# Fitting a minibinder to the strands and loops of a YbjN domain

The site on this YbjN domain-containing protein from Scytonema poses a mixed chemical problem. Nonpolar side chains on and beside its strands lie next to a loop rich in polar and charged groups. A binder has to cover the first kind of surface while compensating the second for any water it displaces.

Target sequence: MTNPEISQLLPILQQNGFVTQLLPASNEFPNEQLFVALGTEHKYQTWKLEMLLLPGVDDPPLLQLFLLLPLEVRETAILNLVSVIVYLNDRLPLPGFGFNWQDGIIYYRLIVPCPNQELDGEAILGTIRMICYLVDEFVEILEDVAQGNKNQEQGMQAIEQKIAG

Starting minibinder, 67 residues: MLKDANVIPEYDKDGKAVLRYVFREEDGSTKTIIVEATEDELQAVFDGDYSELEEKALKYYEENGLN

Modelled complex:
């Protein structure tokens, strides 16, 4: 079986206003990587969504959408943060947010199966827009918890208020 | 009073390259200015190279904030 080429997404992304950068396969990274510039209302720079087909997976191929949230995380806040992330994901239509313990990084990561060895551009476009929406809705809460400005209960309460609102 | 600013590269509905400047005021309101851009300017913002664009952003803010 042959995985699709992620570059097939370039026309539909560009037609929909997204600025992209395709990094071709190389000796260091054997798979293509497609970065998409995401506009957010927050003061953190233009965010780069990374898309790639997971190497070695082809039945069906799996598309990873990965967004690093460049938020500082205080060591003393990690357990509160992880608890709030779990709480948040349980309430999302499209989970989810995550935390990398080795690097201390908050992220949003999603895996999309690609049936019939095809990339569904319209579905992927909609998924990108949902990721933007979810990040815009919750990133400030996650930042407050990560910095120790909210504890676990305060973070969970803020999430409930955002959802109810 | 300007709290922060962001610049977002995009293509408009006609396929024209633009930069969307989003200025957030201390009161929480935002102002948006869209300007034409070259492909090189889109790539610069995408690559995180804001040095020259930050100077332009302040100019755009001052010119439109006086209106």
């Amino acid at each position: 079986m042959t995985n699709p080429e992620i570059s097939q997404l370039l026309p539909i992304l560009q037609q929909n206003g997204f600025v992209t950068q395709l990094l071709p396969a190389s000796n260091e990274f054997p798979n293509e990587q497609l970065f998409v510039a995401l506009g957010t209302e927050h003061k953190y720079q233009t965010w780069k969504l990374e898309m790639l087909l997971l190497p070695g997976v082809d039945d069906p191929p799996l598309l990873q959408l990965f967004l690093l949230l460049p938020l500082e995380v205080r060591e003393t806040a990690i357990l509160n943060l992880v608890s709030v992330i779990v709480y948040l994901n349980d309430r999302l239509p499209l989970p989810g947010f995550g935390f990398n313990w080795q690097d201390g990084i908050i992220y949003y990561r999603l895996i999309v199966p690609c049936p019939n060895q095809e990339l569904d551009g319209e579905a992927i476009l909609g998924t990108i827009r949902m990721i933007c929406y979810l990040v815009d809705e919750f990133v400030e809460i996650l930042e407050d918890v990560a910095q120790g400005n909210k504890n676990q209960e305060q973070g969970m309460q803020a999430i409930e208020q955002k959802i109810a609102g | 009073m300007l709290k922060d600013a962001n610049v977002i590269p995009e293509y408009d509905k006609d396929g024209k390259a633009v930069l969307r400047y989003v200025f957030r005021e201390e009161d929480g309101s935002t102002k948006t200015i869209i300007v034409e851009a070259t492909e090189d300017e889109l790539q610069a913002v995408f690559d995180g190279d804001y040095s020259e664009l930050e100077e332009k952003a302040l100019k755009y803010y001052e010119e439109n904030g006086l209106n």

Every structure and binding outcome here comes from computation, with none measured by experiment. Each variant is made from, and compared with, the best design so far, called the parent sequence.

## 1. Tyr11Leu and Gly48Gln

Swapping in Tyr11Leu and Gly48Gln is predicted to strengthen binding. On the binder's first strand, Leu11 keeps tyrosine's contacts with target Gln14, Gly17, Phe18 and Val19, including the backbone hydrogen bond to Gly17. In a binder loop, Gln48 reaches target Lys48, where glycine has no lasting contact, while binder Arg24 loses its salt bridge to target Glu140. The added loop contact may help, but the edits cannot be separated. Both carry forward.

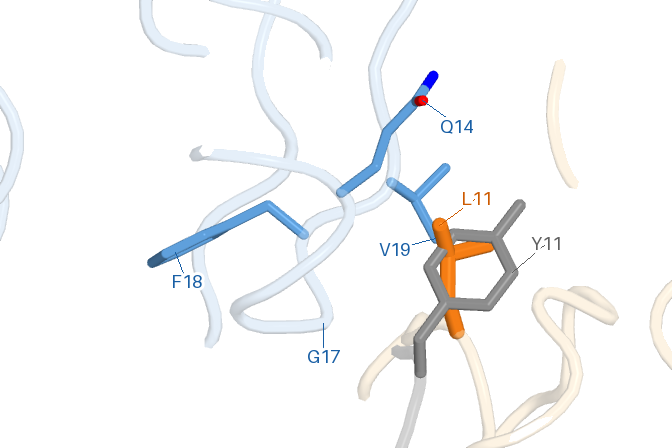
Tyr11Leu, with the old side chain in gray, the new one in orange, and target Gln14, Gly17, Phe18 and Val19 in blue. In every panel, a dashed line is a polar contact in that particular model; only those that persist from model to model count as bonds in the text.

## 2. Glu54Gln

The edit modeled here is Glu54Gln, and it appears to enhance binding. Glu54, on the binder's second helix, rests against target Tyr44, whereas Gln54 has no consistent partner. The edit removes a negative charge at nearly constant size, but the contacts do not explain the gain. Gln54 is kept.

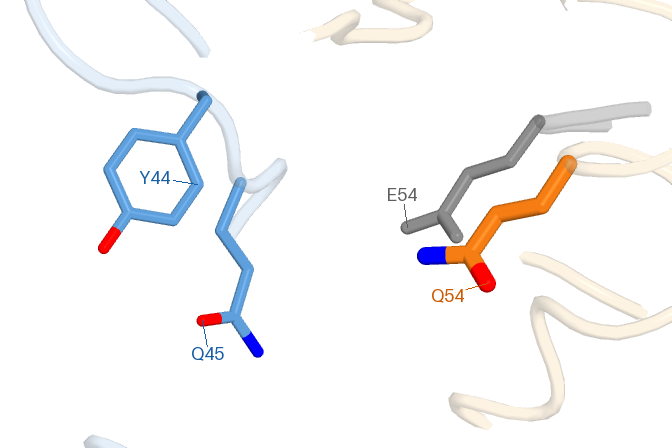
Glu54Gln beside target Tyr44 and Gln45.

## 3. Leu11Tyr and Leu53His

The variant with Leu11Tyr and Leu53His is a weaker predicted binder than the parent sequence. Tyr11 keeps the backbone bond to target Gly17 but lacks leucine's contact with target Gln14. On the second helix, His53 hydrogen-bonds to target Thr46, which Leu53 does not engage, and binder Asp47 gains a bond to target Gln21.

Meanwhile, binder Pro9, Leu42 and Gln48 lose their packing against target Ala37, Val19 and Lys48, respectively. The new polar bonds may not repay that loss. Neither edit is kept.

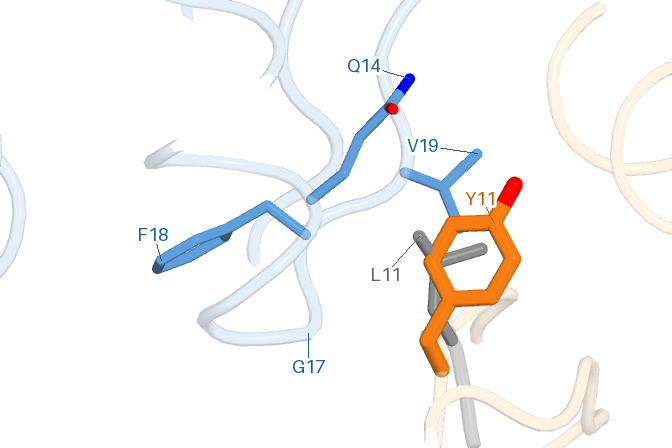
Leu11Tyr with target Gln14, Gly17, Phe18 and Val19.

## 4. Asn6Val and Phe46Val

Introducing Asn6Val and Phe46Val is expected to leave a much weaker binder, and no reliable complex emerges. In the parent sequence, Asn6 on the first strand hydrogen-bonds to the backbone of target Lys43, Gln45 and Thr46. Phe46, on the binder's first helix, covers target Val19, Thr20, Gln21, Phe35, Val36, Ala37 and Lys48. Valine offers neither an amide nor a broad ring, so either edit could be responsible. Both are dropped.

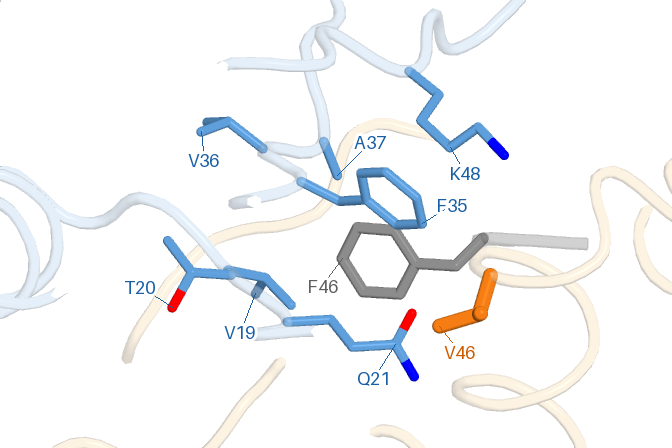
Phe46Val, laid onto the parent's pose, with target Val19, Gln21, Phe35, Ala37 and Lys48.

## 5. Arg20Tyr

Arg20Tyr, as modeled, appears to leave binding about the same. Arg20 on the binder's second strand forms a salt bridge with target Glu41, while tyrosine finds no stable contact. Binder Asn6 also loses its bond to the backbone of target Gln45. The ion pair seems to contribute little, as is common where water competes for charges. Arg20 stays.

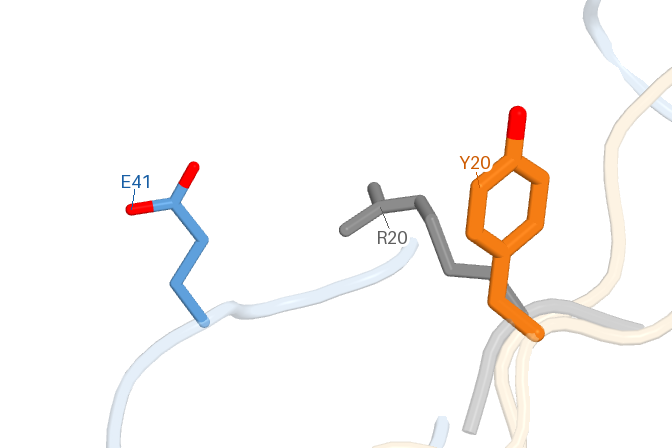
Arg20Tyr near target Glu41.

## 6. Asn6Lys

The Asn6Lys variant is computed to bind more weakly than the parent sequence. Asparagine's bonds to the target loop backbone disappear, and lysine only grazes target Thr40 and Glu41. Binder Pro9 also loses contact with target Ala37. A long, flexible side chain probably fits this loop poorly, despite the nearby negative charge. The edit is dropped.

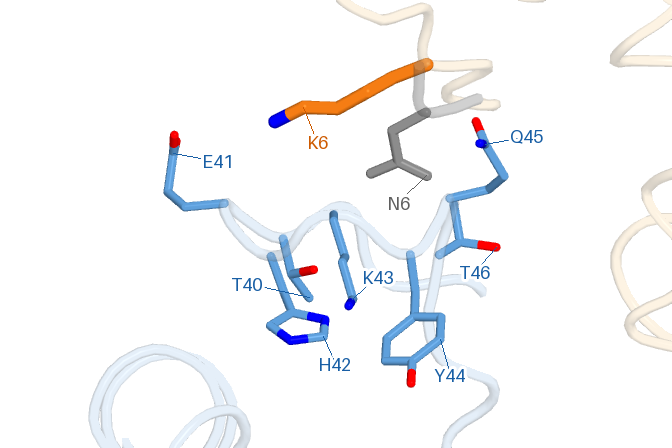
Asn6Lys along the target loop from Thr40 to Thr46.

## 7. Pro9Trp

Swapping in Pro9Trp is predicted to weaken binding greatly. Pro9, on the binder's first strand, nestles against target Val19, Ala37 and Thr46, but with tryptophan the binder cannot be placed with confidence. The bulky indole likely exceeds the available space, and proline's restraint on the backbone is lost too. Pro9 stays.

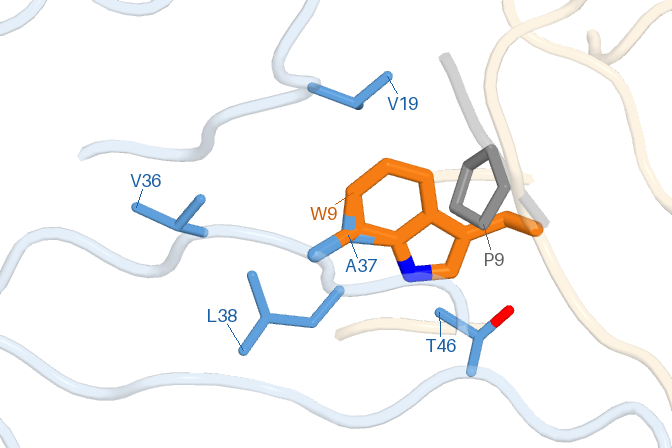
Pro9Trp with target Val19, Ala37, Leu38 and Thr46.

## 8. Asn6Gln and Ile8Leu

The edits modeled here are Asn6Gln and Ile8Leu, and they appear to impair binding. Gln6 still touches target Tyr44 but bonds to the backbone of target Thr40 in place of Lys43, Gln45 and Thr46. On the same binder strand, Leu8 retains isoleucine's contact with target Gly39 but not Thr40. Binder Leu42 also leaves target Val19. The longer amide may sit less well against the loop, though neither edit is isolated. Both are discarded.

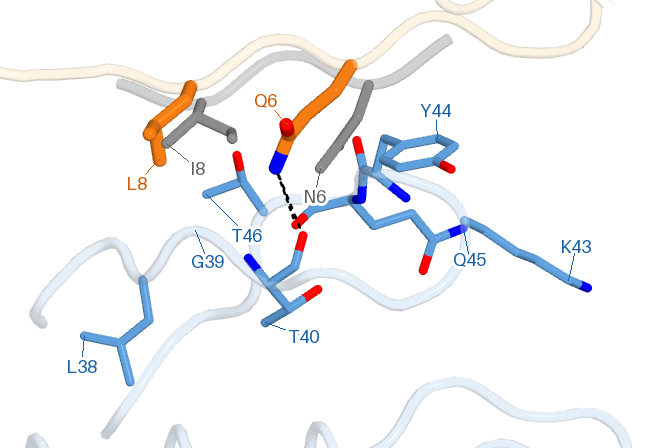
Asn6Gln and Ile8Leu with target Gly39, Thr40 and Lys43 through Thr46.

## 9. Leu11Phe and Phe46Leu

The variant carrying Leu11Phe and Phe46Leu is a far weaker predicted binder than the parent sequence, with no dependable bound arrangement. One edit enlarges the side chain facing target Gln14 and Gly17 through Val19. The other removes the ring lying across the target strands at Gln21, Phe35 and Ala37. Crowding or lost coverage could each contribute, and neither edit is retained.

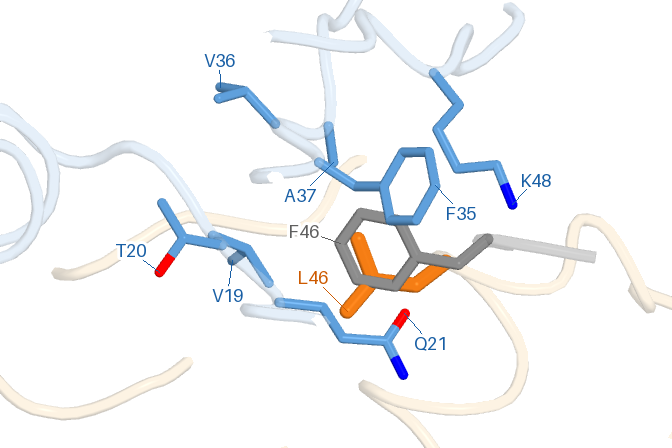
Phe46Leu with target Val19, Gln21, Phe35 and Ala37.

## 10. Ile8His

Substituting Ile8His is expected to give a stronger binder. Histidine only brushes target Gly39 and Thr40, against which isoleucine packs, so its own contacts do not account for the result.

Nearby, binder Asp4 gains contact with target Lys43, and binder Asn6 trades a bond to the backbone of target Gln45 for one to Glu41. Binder Val7 exchanges its backbone bond to target Thr46 for packing, and binder Leu42 leaves target Val19. The benefit may come from the strand settling differently. His8 carries forward.

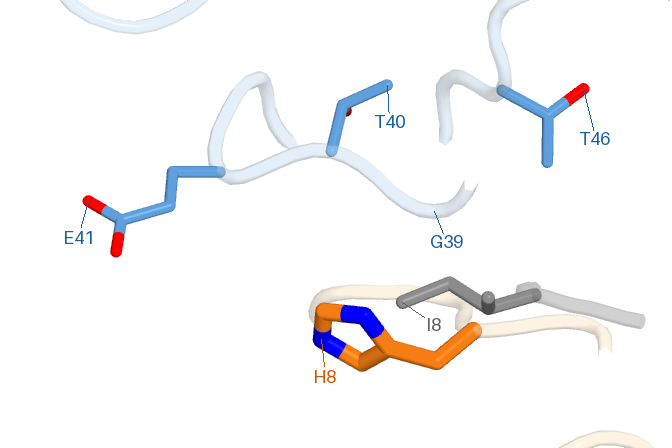
Ile8His with target Gly39, Thr40, Glu41 and Thr46.

## 11. Val45Arg

Modeling Val45Arg suggests that it impairs binding severely, and it yields no trustworthy pose. Val45, on the binder's first helix, lies against target Thr46 and hydrogen-bonds to it through its own backbone. A long, charged arginine plausibly prevents that close approach. Val45 stays.

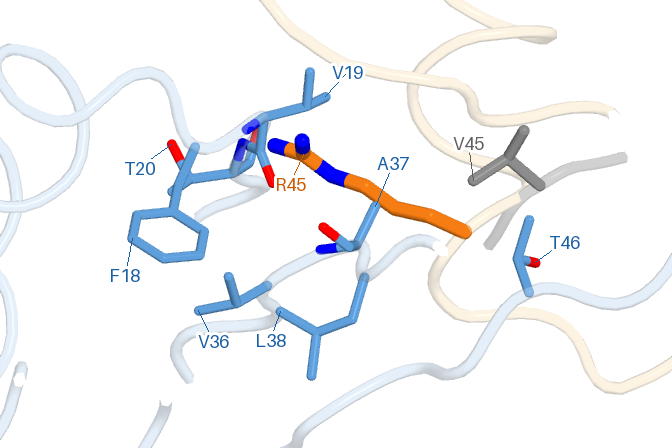
Val45Arg, laid onto the parent's pose, with target Val19, Ala37, Leu38 and Thr46.

## 12. Tyr50Arg

The Tyr50Arg variant is predicted to bind more strongly than the parent sequence. Tyr50, on the binder's second helix, touches only target Tyr44. Arginine lies along target His42, Tyr44 and Gln45, hydrogen-bonds to His42 and the Lys43 backbone, and forms a salt bridge with target Glu143. Its reach, hydrogen-bond donors and positive charge seem well matched to this polar region.

Binder Leu53 also gains contact with target Thr46, and binder Gln48 shifts its hydrogen bond from the backbone of target Thr46 to that of Lys48. Arg50 is kept.

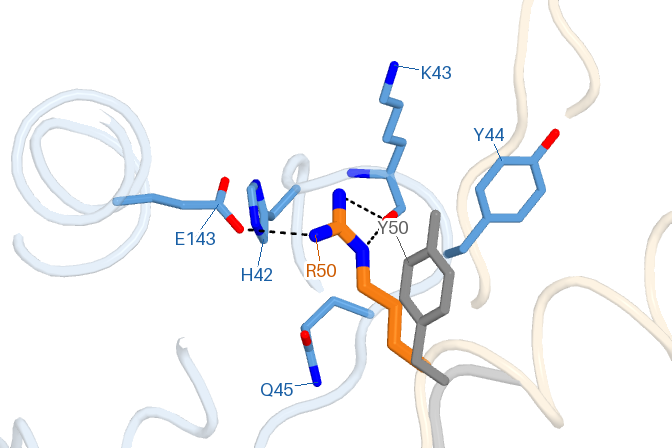
Tyr50Arg with target His42 through Gln45 and Glu143.

## 13. Ala5Gly and Phe46Leu

Swapping in Ala5Gly and Phe46Leu leaves a much weaker binder in the prediction. Ala5, on the binder's first strand, pairs backbone to backbone with target Tyr44 and rests against it, whereas the more flexible glycine disengages. Leu46 makes a backbone bond to target Lys48, but of phenylalanine's packing partners it keeps only target Gln21. Binder Asp4, Asn6 and Val7 lose loop contacts, although Pro9 gains target Val19. Either edit may contribute, and both are dropped.

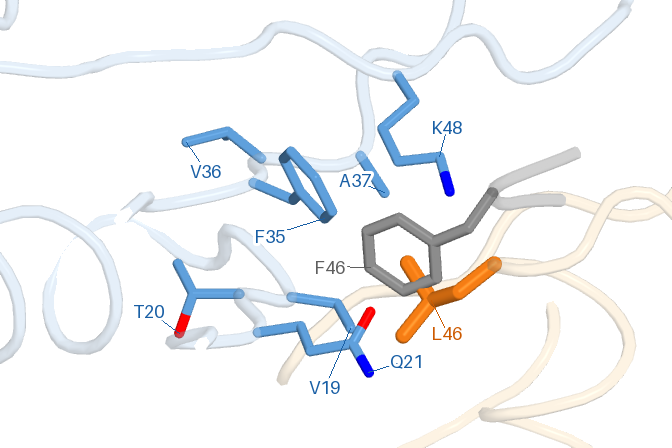
Phe46Leu with target Val19 through Gln21, Phe35 through Ala37, and Lys48.

## 14. Asn6Thr and Val7Ile

Modeled together, Asn6Thr and Val7Ile appear to enhance binding. Thr6 stays against target Glu41 but gives up asparagine's bonds to the target backbone at Thr40 and Glu41. The larger Ile7 keeps valine's contact with target Thr46 and adds Tyr44.

Elsewhere, binder His8 meets target Thr40, binder Ala17 meets target Val19, and binder Arg24 forms a salt bridge with target Glu41. Added packing and threonine's preference for strands may outweigh the lost bonds, but the credit belongs to the pair. Both carry forward.

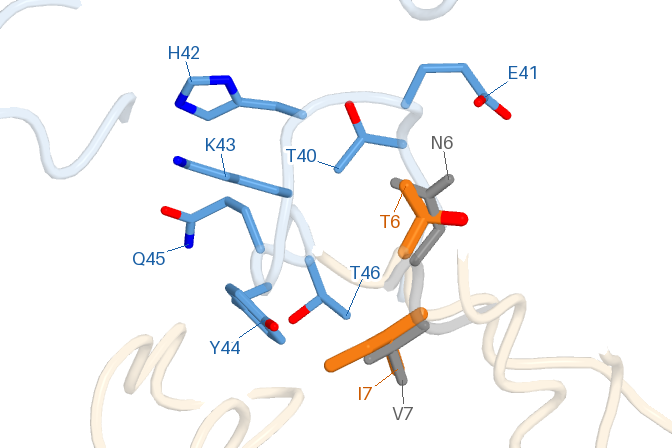
Asn6Thr and Val7Ile along target Thr40 through Thr46.

## 15. Phe46Leu

The Phe46Leu variant is computed to bind far more weakly than the parent sequence, and its placement is unreliable. Phenylalanine spans target Val19, Thr20, Gln21, Phe35, Ala37 and Lys48. Leucine is also hydrophobic, so the ring's breadth and flatness are the likely missing properties. This single edit suggests that losing the ring could be enough to explain variants 4, 9 and 13. Phe46 stays.

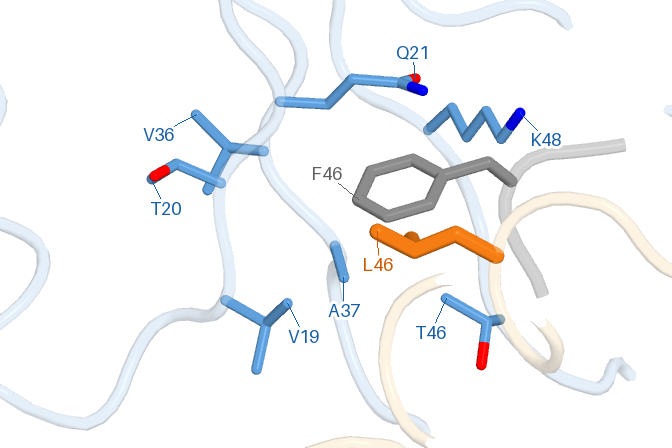
Phe46Leu with target Val19, Gln21, Ala37, Thr46 and Lys48.

## 16. Pro9Gln

Introducing Pro9Gln is expected to weaken binding sharply, and no convincing complex results. In the parent sequence, Pro9 contacts target Ala37, Leu38 and Thr46. Glutamine and tryptophan differ chemically, yet both extend farther than proline and release its backbone constraint, which suggests that compactness or rigidity matters here. The edit is dropped.

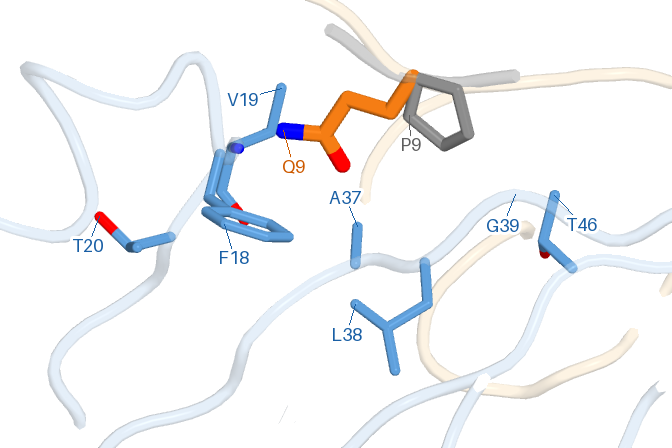
Pro9Gln, laid onto the parent's pose, with target Val19, Ala37, Leu38 and Thr46.

## What the predictions favor

The best design is variant 14, which carries Asn6Thr, Val7Ile, Ile8His, Tyr11Leu, Gly48Gln, Tyr50Arg and Glu54Gln. Its predicted binding is far better than that of the starting design, and its interface is modeled with confidence.

Final sequence: MLKDATIHPELDKDGKAVLRYVFREEDGSTKTIIVEATEDELQAVFDQDRSELQEKALKYYEENGLN

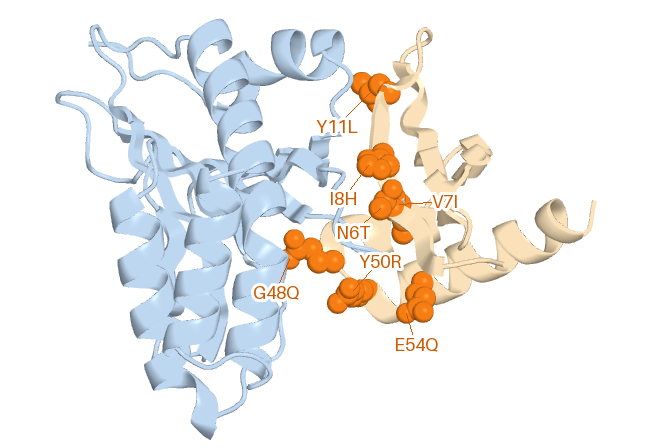
The final complex, with the target in pale blue, the binder in pale orange, and side chains that differ from the start as orange spheres.

At the center of the interface, the predictions favor closely fitting nonpolar side chains. The binder's aromatic Phe46 covers the target strands, its compact Pro9 sits at target Ala37 and Leu38, and its small Val45 meets target Thr46. Shrinking the ring, replacing the proline or putting arginine at position 45 carries a large predicted cost.

Along the target loop, they favor a binder strand with short Thr6, hydrophobic Ile7 and His8, flanked by backbone bonds from Ala5 to target Tyr44 and from Leu11 to target Gly17. Longer side chains at position 6 appear best avoided. Support for Ala5, Thr6, Ile7, Leu11 and Gln48 comes only from paired edits.

In the polar surroundings, they favor binder Arg50 reaching target His42 and Glu143, binder Gln48 bonding to the target backbone at Lys48 and Leu68, and neutral glutamine over glutamate at binder position 54. New polar contacts seem most useful when they leave the central packing intact.